# A helical minibinder against a Sphingomonadaceae amidohydrolase-related protein

The target is an amidohydrolase-related domain-containing protein from Sphingomonadaceae, possibly a single domain of it. Its site spans helices and loops, where charged residues, mostly acidic, flank a small nonpolar patch.

Target sequence: MGIDGRIDAHQHFWRYAPEDHAWIDPASVLARDYGPQDLEKALRAAGLAGSIAVQARESEEETLWLLELAQTHPWIAGVIGWTDLTADRAANRIAALAAAPKLLGFRHFVQAEPDPLYLLRADFQRGIGAVLAAGLTYDLLIRAPQLEHLPAFLDAVLTVGEGAIVIDHGAKPAIAEAEWEPWAGRIAAVARDYPVFCKLSGLVTEACHADWSERDVLRYMDHLLDRFGADRLIFGSDWPVCQLAAPYARVHALVEQAVAQLSAEEQAAIWGGNARRAYRRLALQDQGEAVP

Starting binder, 81 residues: LEEEVRRLGRRFRKELKAFLRAAAEFEEAAREYAEALRRGEDAEEARERFRRALRRAEDAGRSARFFLRKWVKKVREWLRQ

Co-folded model of the target and the binder:
Amino acid sequence: MGIDGRIDAHQHFWRYAPEDHAWIDPASVLARDYGPQDLEKALRAAGLAGSIAVQARESEEETLWLLELAQTHPWIAGVIGWTDLTADRAANRIAALAAAPKLLGFRHFVQAEPDPLYLLRADFQRGIGAVLAAGLTYDLLIRAPQLEHLPAFLDAVLTVGEGAIVIDHGAKPAIAEAEWEPWAGRIAAVARDYPVFCKLSGLVTEACHADWSERDVLRYMDHLLDRFGADRLIFGSDWPVCQLAAPYARVHALVEQAVAQLSAEEQAAIWGGNARRAYRRLALQDQGEAVP
Amino acid sequence: LEEEVRRLGRRFRKELKAFLRAAAEFEEAAREYAEALRRGEDAEEARERFRRALRRAEDAGRSARFFLRKWVKKVREWLRQ
């Protein structure tokens, strides 16, 4: 049975405060607390053994809180945290936070940076290099226009270290606006030329939230499947953010549909095997501790 | 700069070795699949092994190509000093 070891590699928890979550519309379903108790039933019903909790604030305080949740809920297999990667002492902060064995890597809201050349900043690239040199993973959160500078960024940061880059949400194509090019060509070139992973996640929220069709979203998933292949794509729900457009079960079903024609081994890679390759510390965990 | 050249060269050679292993496995899987087809056997297991070996060879080749390019660029920078 292939359900043991399946991982939702991208979900969030937060204690909602408008001042901490300026990106959350206060009128939306997201404007409330989301904790492990809110996810666990949906995760189990989808046959997933655990999840990776990803930062929703640019805060080390949040990172420590997510690590505490992971310690008290064994099915939270890891955390993607935040620290200021542009700071002179970023390597020291990375090492300090990595003292927690469930810290898998880091993410910064590059998608929200007003500088269109943020990926090219030397201080940011130095911080990313420190993450990768520590054998940790960087989750890259960008929107489609930022793909223009992704090759130069990857050229600069991919070094001899054992760390990995994971592109979140296929670089967030504007599906509601029927964007195809230049996103489709740019993401394909990255998949062709760079040894990076991509999360098969977060696409429904780029569609028209009330009125998207499976066909239109699946078009983008199929492109990612074709270009990255079964060994470099990673399932994530992006729960609770996905609720702007679909409940957890519908997001899970959409990905099931997208991968249904792949072999059982290829499906197993997308549902968990690739996450264990991309997040090295995830593979090192004692699986006997996951469920009492 | 010269130390970076050495590190990238070691990394490229590591990736090249991984690619050569994956390429050999791909060749073996392709031969086994072709043989299963020729015999008229149920080739589905051999086909799956062939597809997996192909993906692994492509991934290893991509990584090796990237580090070759990075190493060559760094060598050129070093020689300009």

The patch comprises target L158, T159, Y194 and P195. Binder helix 2 lies across it, while helix 1 meets the target loop from T159 to E162. Every structure and effect here is a prediction, and none rests on a binding measurement. Each mutant carries replacements in the binder and is compared with the reference, the best design so far.

## Helix 2 around target T159

The first mutant combines S63→T and K70→N. S63 grazes target P195, and K70 hydrogen-bonds to the backbone of target D155. The mutant is predicted to bind better and becomes the reference. T63 keeps the same light touch, while N70 rests against target T159. Binder R7 gains a hydrogen bond to that threonine's backbone, and binder D59 a salt bridge to target R277. Neither replacement can be credited alone.

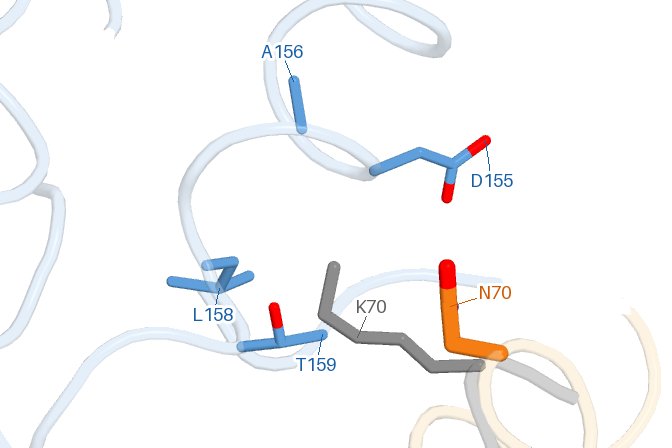
K70→N beside target D155 and T159, with the old side chain gray, the new one orange and target residues blue. Throughout, dashed lines are the polar contacts of just the one model drawn; the text goes by what most predictions agree on, which may be fewer bonds.

Next come R55→Y, F66→L and F67→L. R55 forms salt bridges with target D231 and E266, F66 covers the nonpolar patch, and F67 leans on target T159. Predicted affinity falls sharply, and the binder can no longer be placed reliably. Lost charge pairing and reduced coverage of the patch are both plausible causes.

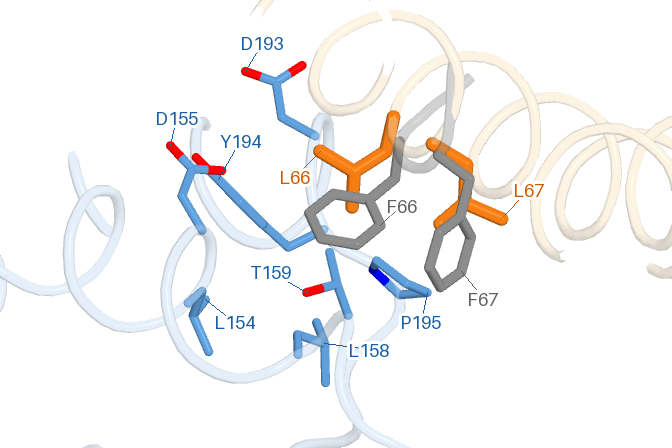
F66→L and F67→L, overlaid on the reference pose, near target L158, T159, Y194 and P195.

N70→I alone changes the side chain lying against target T159. It comes out ahead in the prediction and is carried forward. I70 contacts target D155 as well as T159, so it probably fits their carbon atoms better than the polar amide does.

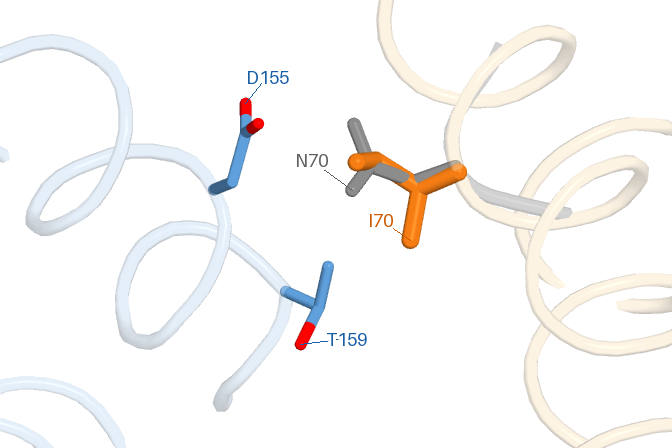
N70→I with target D155 and T159.

E2→R, D59→N and I70→M arrive together. E2 has no lasting target contact, D59 pairs with target R277 but sits near the like-charged target D231, and I70 touches target D155 and T159. Predicted affinity rises, and all three replacements enter the reference. R2 stays off the interface, N59 brushes target D231 and R232, and M70 keeps the isoleucine's partners. Relief of repulsion at 59 or methionine's flexibility may help, but their effects are not separated.

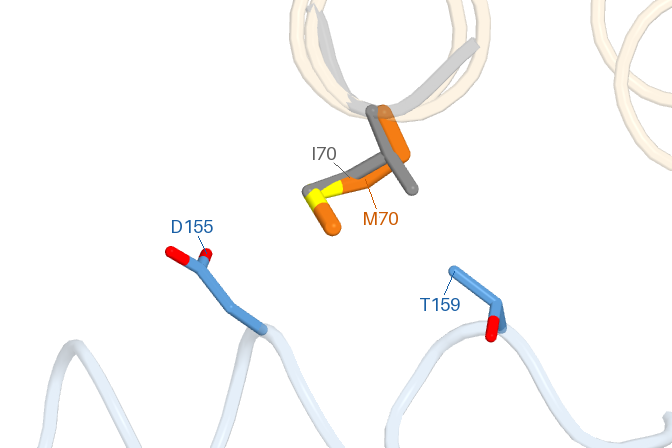
I70→M with target D155 and T159.

## The central patch and its charged flanks

Another mutant carries R11→K, F66→D and K73→N. R11 bonds to the target G161 backbone and pairs with target E162, F66 sits on the nonpolar patch, and K73 skims target D155. It is predicted to bind far worse, with no dependable arrangement of the complex. Burying a carboxylate on the patch would probably be costly, though the other replacements may contribute.

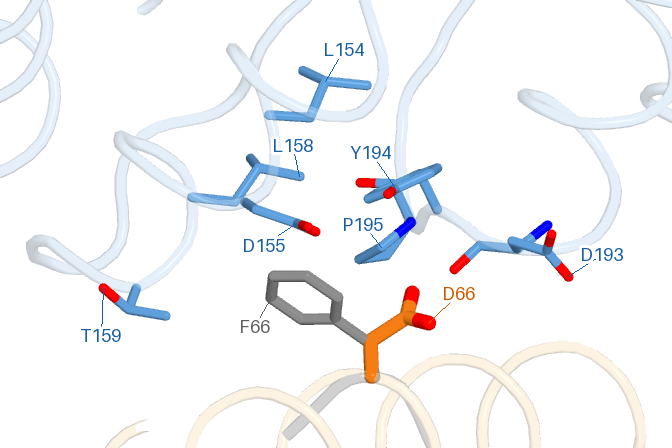
F66→D, overlaid on the reference pose, near target L158, T159, Y194 and P195.

R11→Q is combined with E48→Y and R62→D. R11 holds target G161 and E162, and E48 hydrogen-bonds to target S263 near target E265. R62 bonds to the backbone of target A191 and R192 while lying along target R192, D193, Y194 and R232. The mutant comes out far behind in the prediction, and its placement is uncertain. An aspartate side chain cannot donate arginine's hydrogen bonds, which is one possible cause.

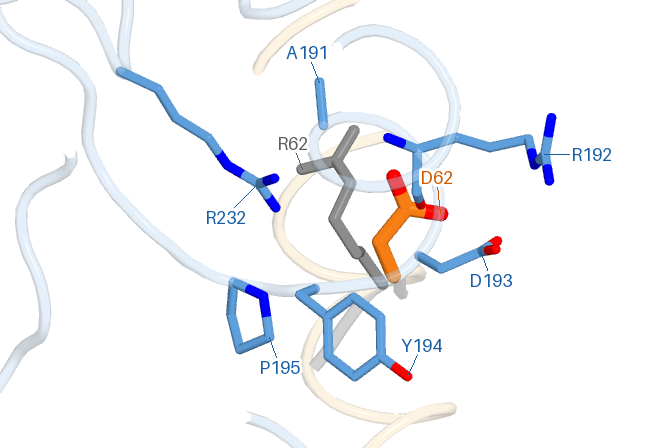
R62→D among target A191, R192, D193, Y194 and R232.

## Outlying positions and the target D155 edge

R76→L alters a residue with no persistent target contact. Predicted affinity is essentially unchanged, and the reference keeps R76. Leucine finds no partner either, which probably explains the indifference.

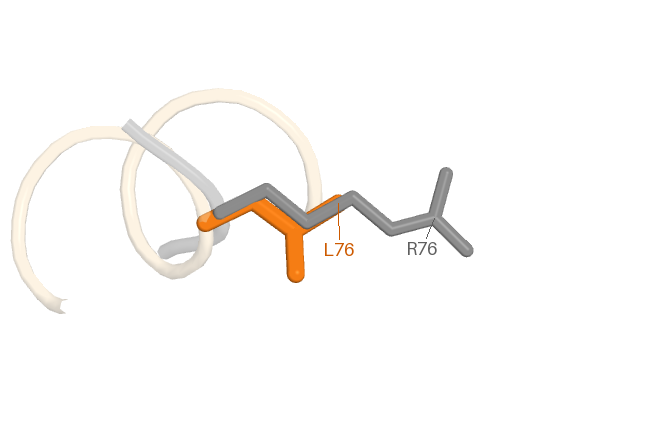
R76→L, with no target residue near enough to draw.

Y33→F and R56→N accompany M70→I. Of the old residues, only M70 steadily touches the target, at D155 and T159. This mutant is predicted to bind worse. I70 retains both partners, N56 grazes target D231, and binder N59 gains a hydrogen bond to that aspartate. The contacts do not explain the decline, although it fits a preference for methionine at 70.

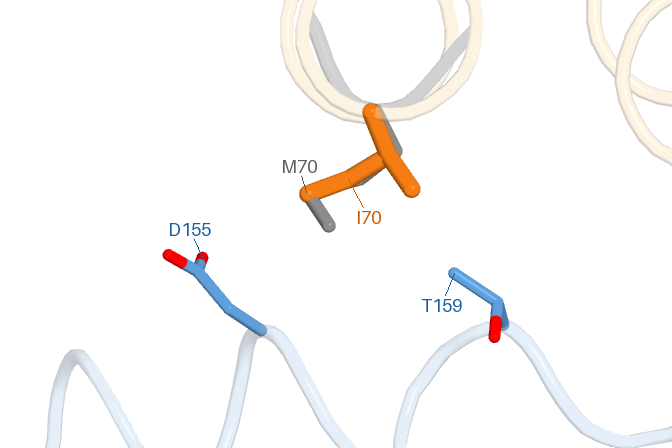
M70→I with target D155 and T159.

The next set is E44→S, T63→S and M70→L. E44 has no steady partner, T63 lightly meets target P195, and M70 spans target D155 and T159. Predicted affinity falls steeply. L70 reaches only D155, and binder R7 and F66 also lose target T159, although binder F67 gains target L158. A looser fit around the threonine may be responsible, but no single replacement is isolated.

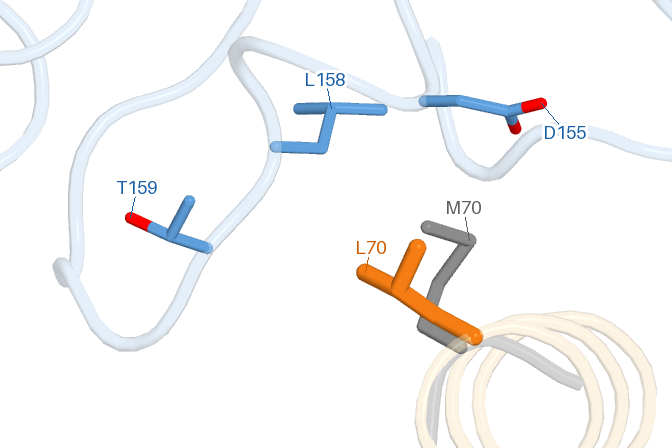
M70→L with target D155, L158 and T159.

## Binder positions 62 and 70

R62→Y alone replaces the arginine bonded to the backbone of target A191 and R192. The mutant is predicted to bind much worse, and no trustworthy binding position emerges. Together with the aspartate mutant, this suggests that the site needs arginine's reach and hydrogen-bond donors, despite the positive target R232 nearby.

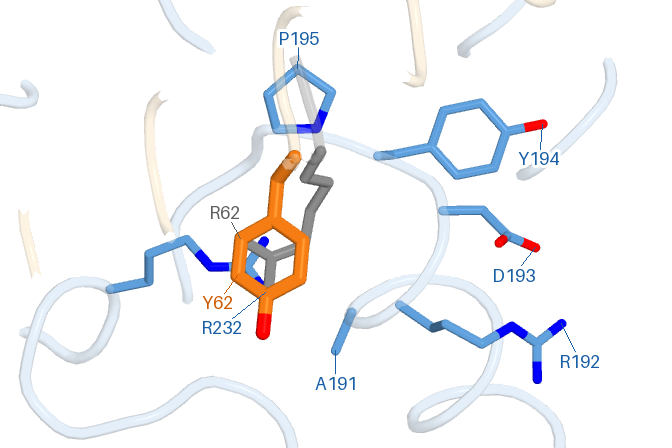
R62→Y among target A191, R192, D193, Y194 and R232.

M70→F puts a ring where methionine meets target D155 and T159. It comes out far behind in the prediction. F70 keeps both contacts, but binder R62 loses touch with target D193, and binder R69 loses its hydrogen bond to target Y194. The rigid ring may nudge helix 2 out of position.

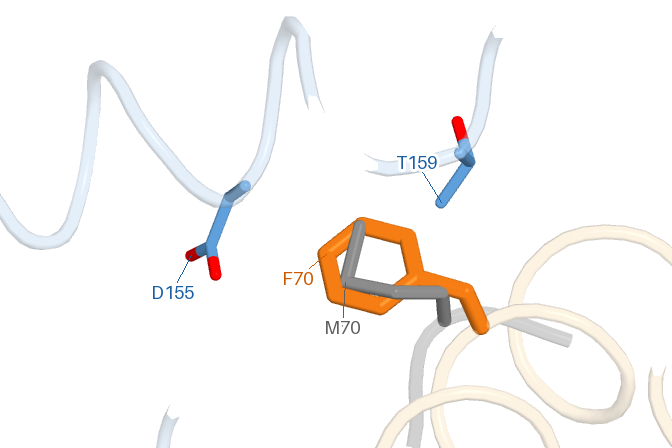
M70→F with target D155 and T159.

E32→A, N59→D and M70→V form the following mutant. E32 lacks a stable target contact, N59 brushes target D231 and R232, and M70 lies on target D155 and T159. There is a large fall in predicted affinity. V70 contacts only T159, and D59 merely grazes target R232. Valine's short reach and the restored negative charge could each matter.

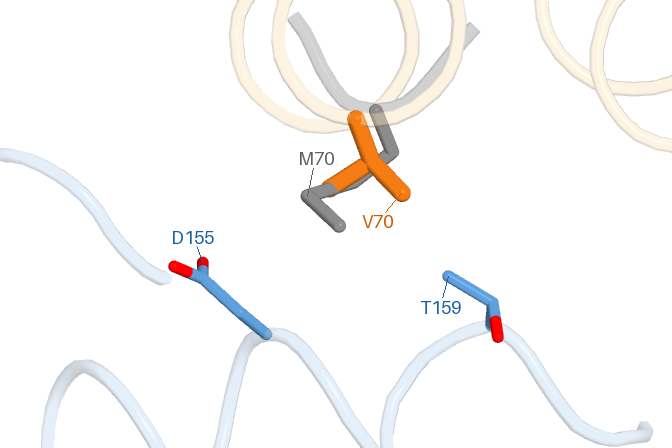
M70→V with target D155 and T159.

## The target loop and both binder helices

L8→A, K14→R and K73→F are tested together. L8 rests on target T159, K14 pairs with target E162, and K73 skims target D155. The mutant is predicted to bind far worse. R14 preserves the salt bridge, but A8 and F73 have no steady partners. Binder R7 loses its bond to target T159, and binder R55 its packing against target D231. New contacts from binder T63 to target P195 and binder R65 to target D193 apparently cannot compensate. Removing the leucine may loosen helix 1 from the loop.

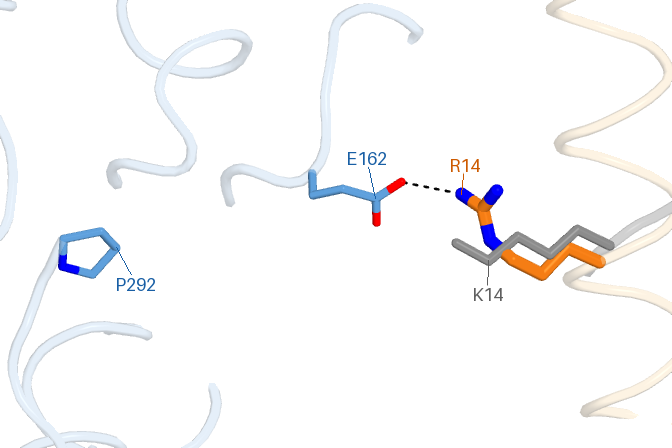
K14→R with target E162 and P292.

R62→Y is then paired with M70→K, changing the residues that meet the target A191–R192 backbone and target D155 and T159, respectively. Predicted affinity falls a long way, leaving the binder's position unresolved. Tyrosine alone already has that effect, so little can be inferred about lysine.

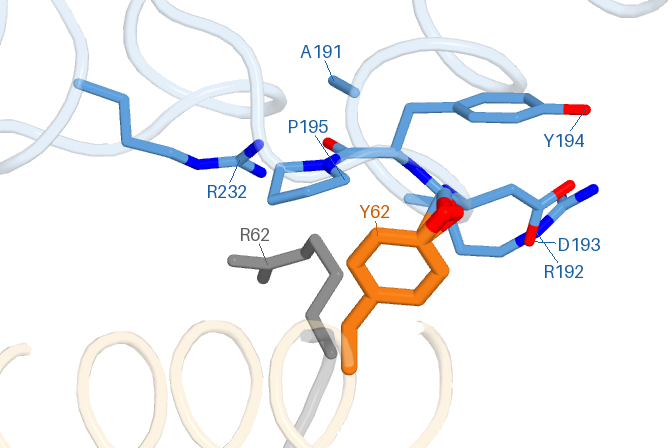
R62→Y near target A191, R192, Y194 and R232.

R7→E comes with M70→Y. R7 hydrogen-bonds to the target T159 backbone, while M70 touches that threonine and target D155. The mutant lands far behind in the prediction, without a reliable docked structure. Glutamate cannot donate the hydrogen bond, and tyrosine may fit poorly, as phenylalanine seems to; either could account for the result.

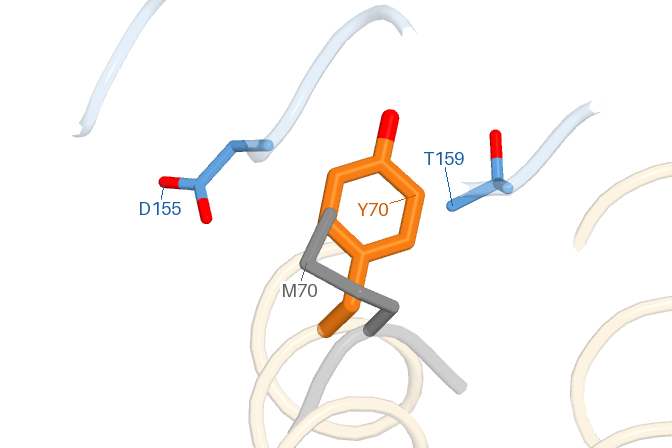
M70→Y with target D155 and T159.

## The whole interface

The best design carries E2→R, D59→N, S63→T and K70→M. It is predicted to bind far better than the start, and its interface is modelled with confidence.

Final binder: LREEVRRLGRRFRKELKAFLRAAAEFEEAAREYAEALRRGEDAEEARERFRRALRRAENAGRTARFFLRMWVKKVREWLRQ

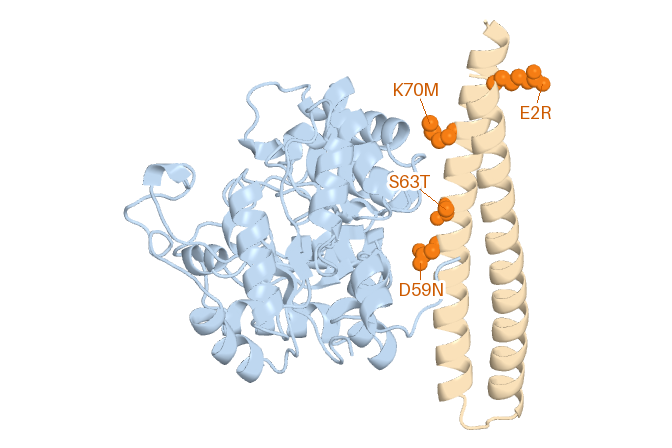
The final complex, with the target pale blue, the binder pale orange and side chains that differ from the start as orange spheres.

The predictions favor a binder with arginine at 62 to engage the target backbone and a nonpolar, nonaromatic side chain at 70 spanning target D155 and T159. Isoleucine improves on asparagine there, and methionine appears better still, though only in combined replacements. Combined mutants also support phenylalanines at 66 and 67 on the patch, a neutral residue at 59, and binder R7, L8 and R11 against the loop.

Around this core, binder K14, R51, R52, R55 and R69 pair with target acids in the model, although none is tested alone. The predictions argue against tyrosine at 62 and phenylalanine at 70 and, less directly, against acids at 7, 62 or 66 and leucine, valine or tyrosine at 70.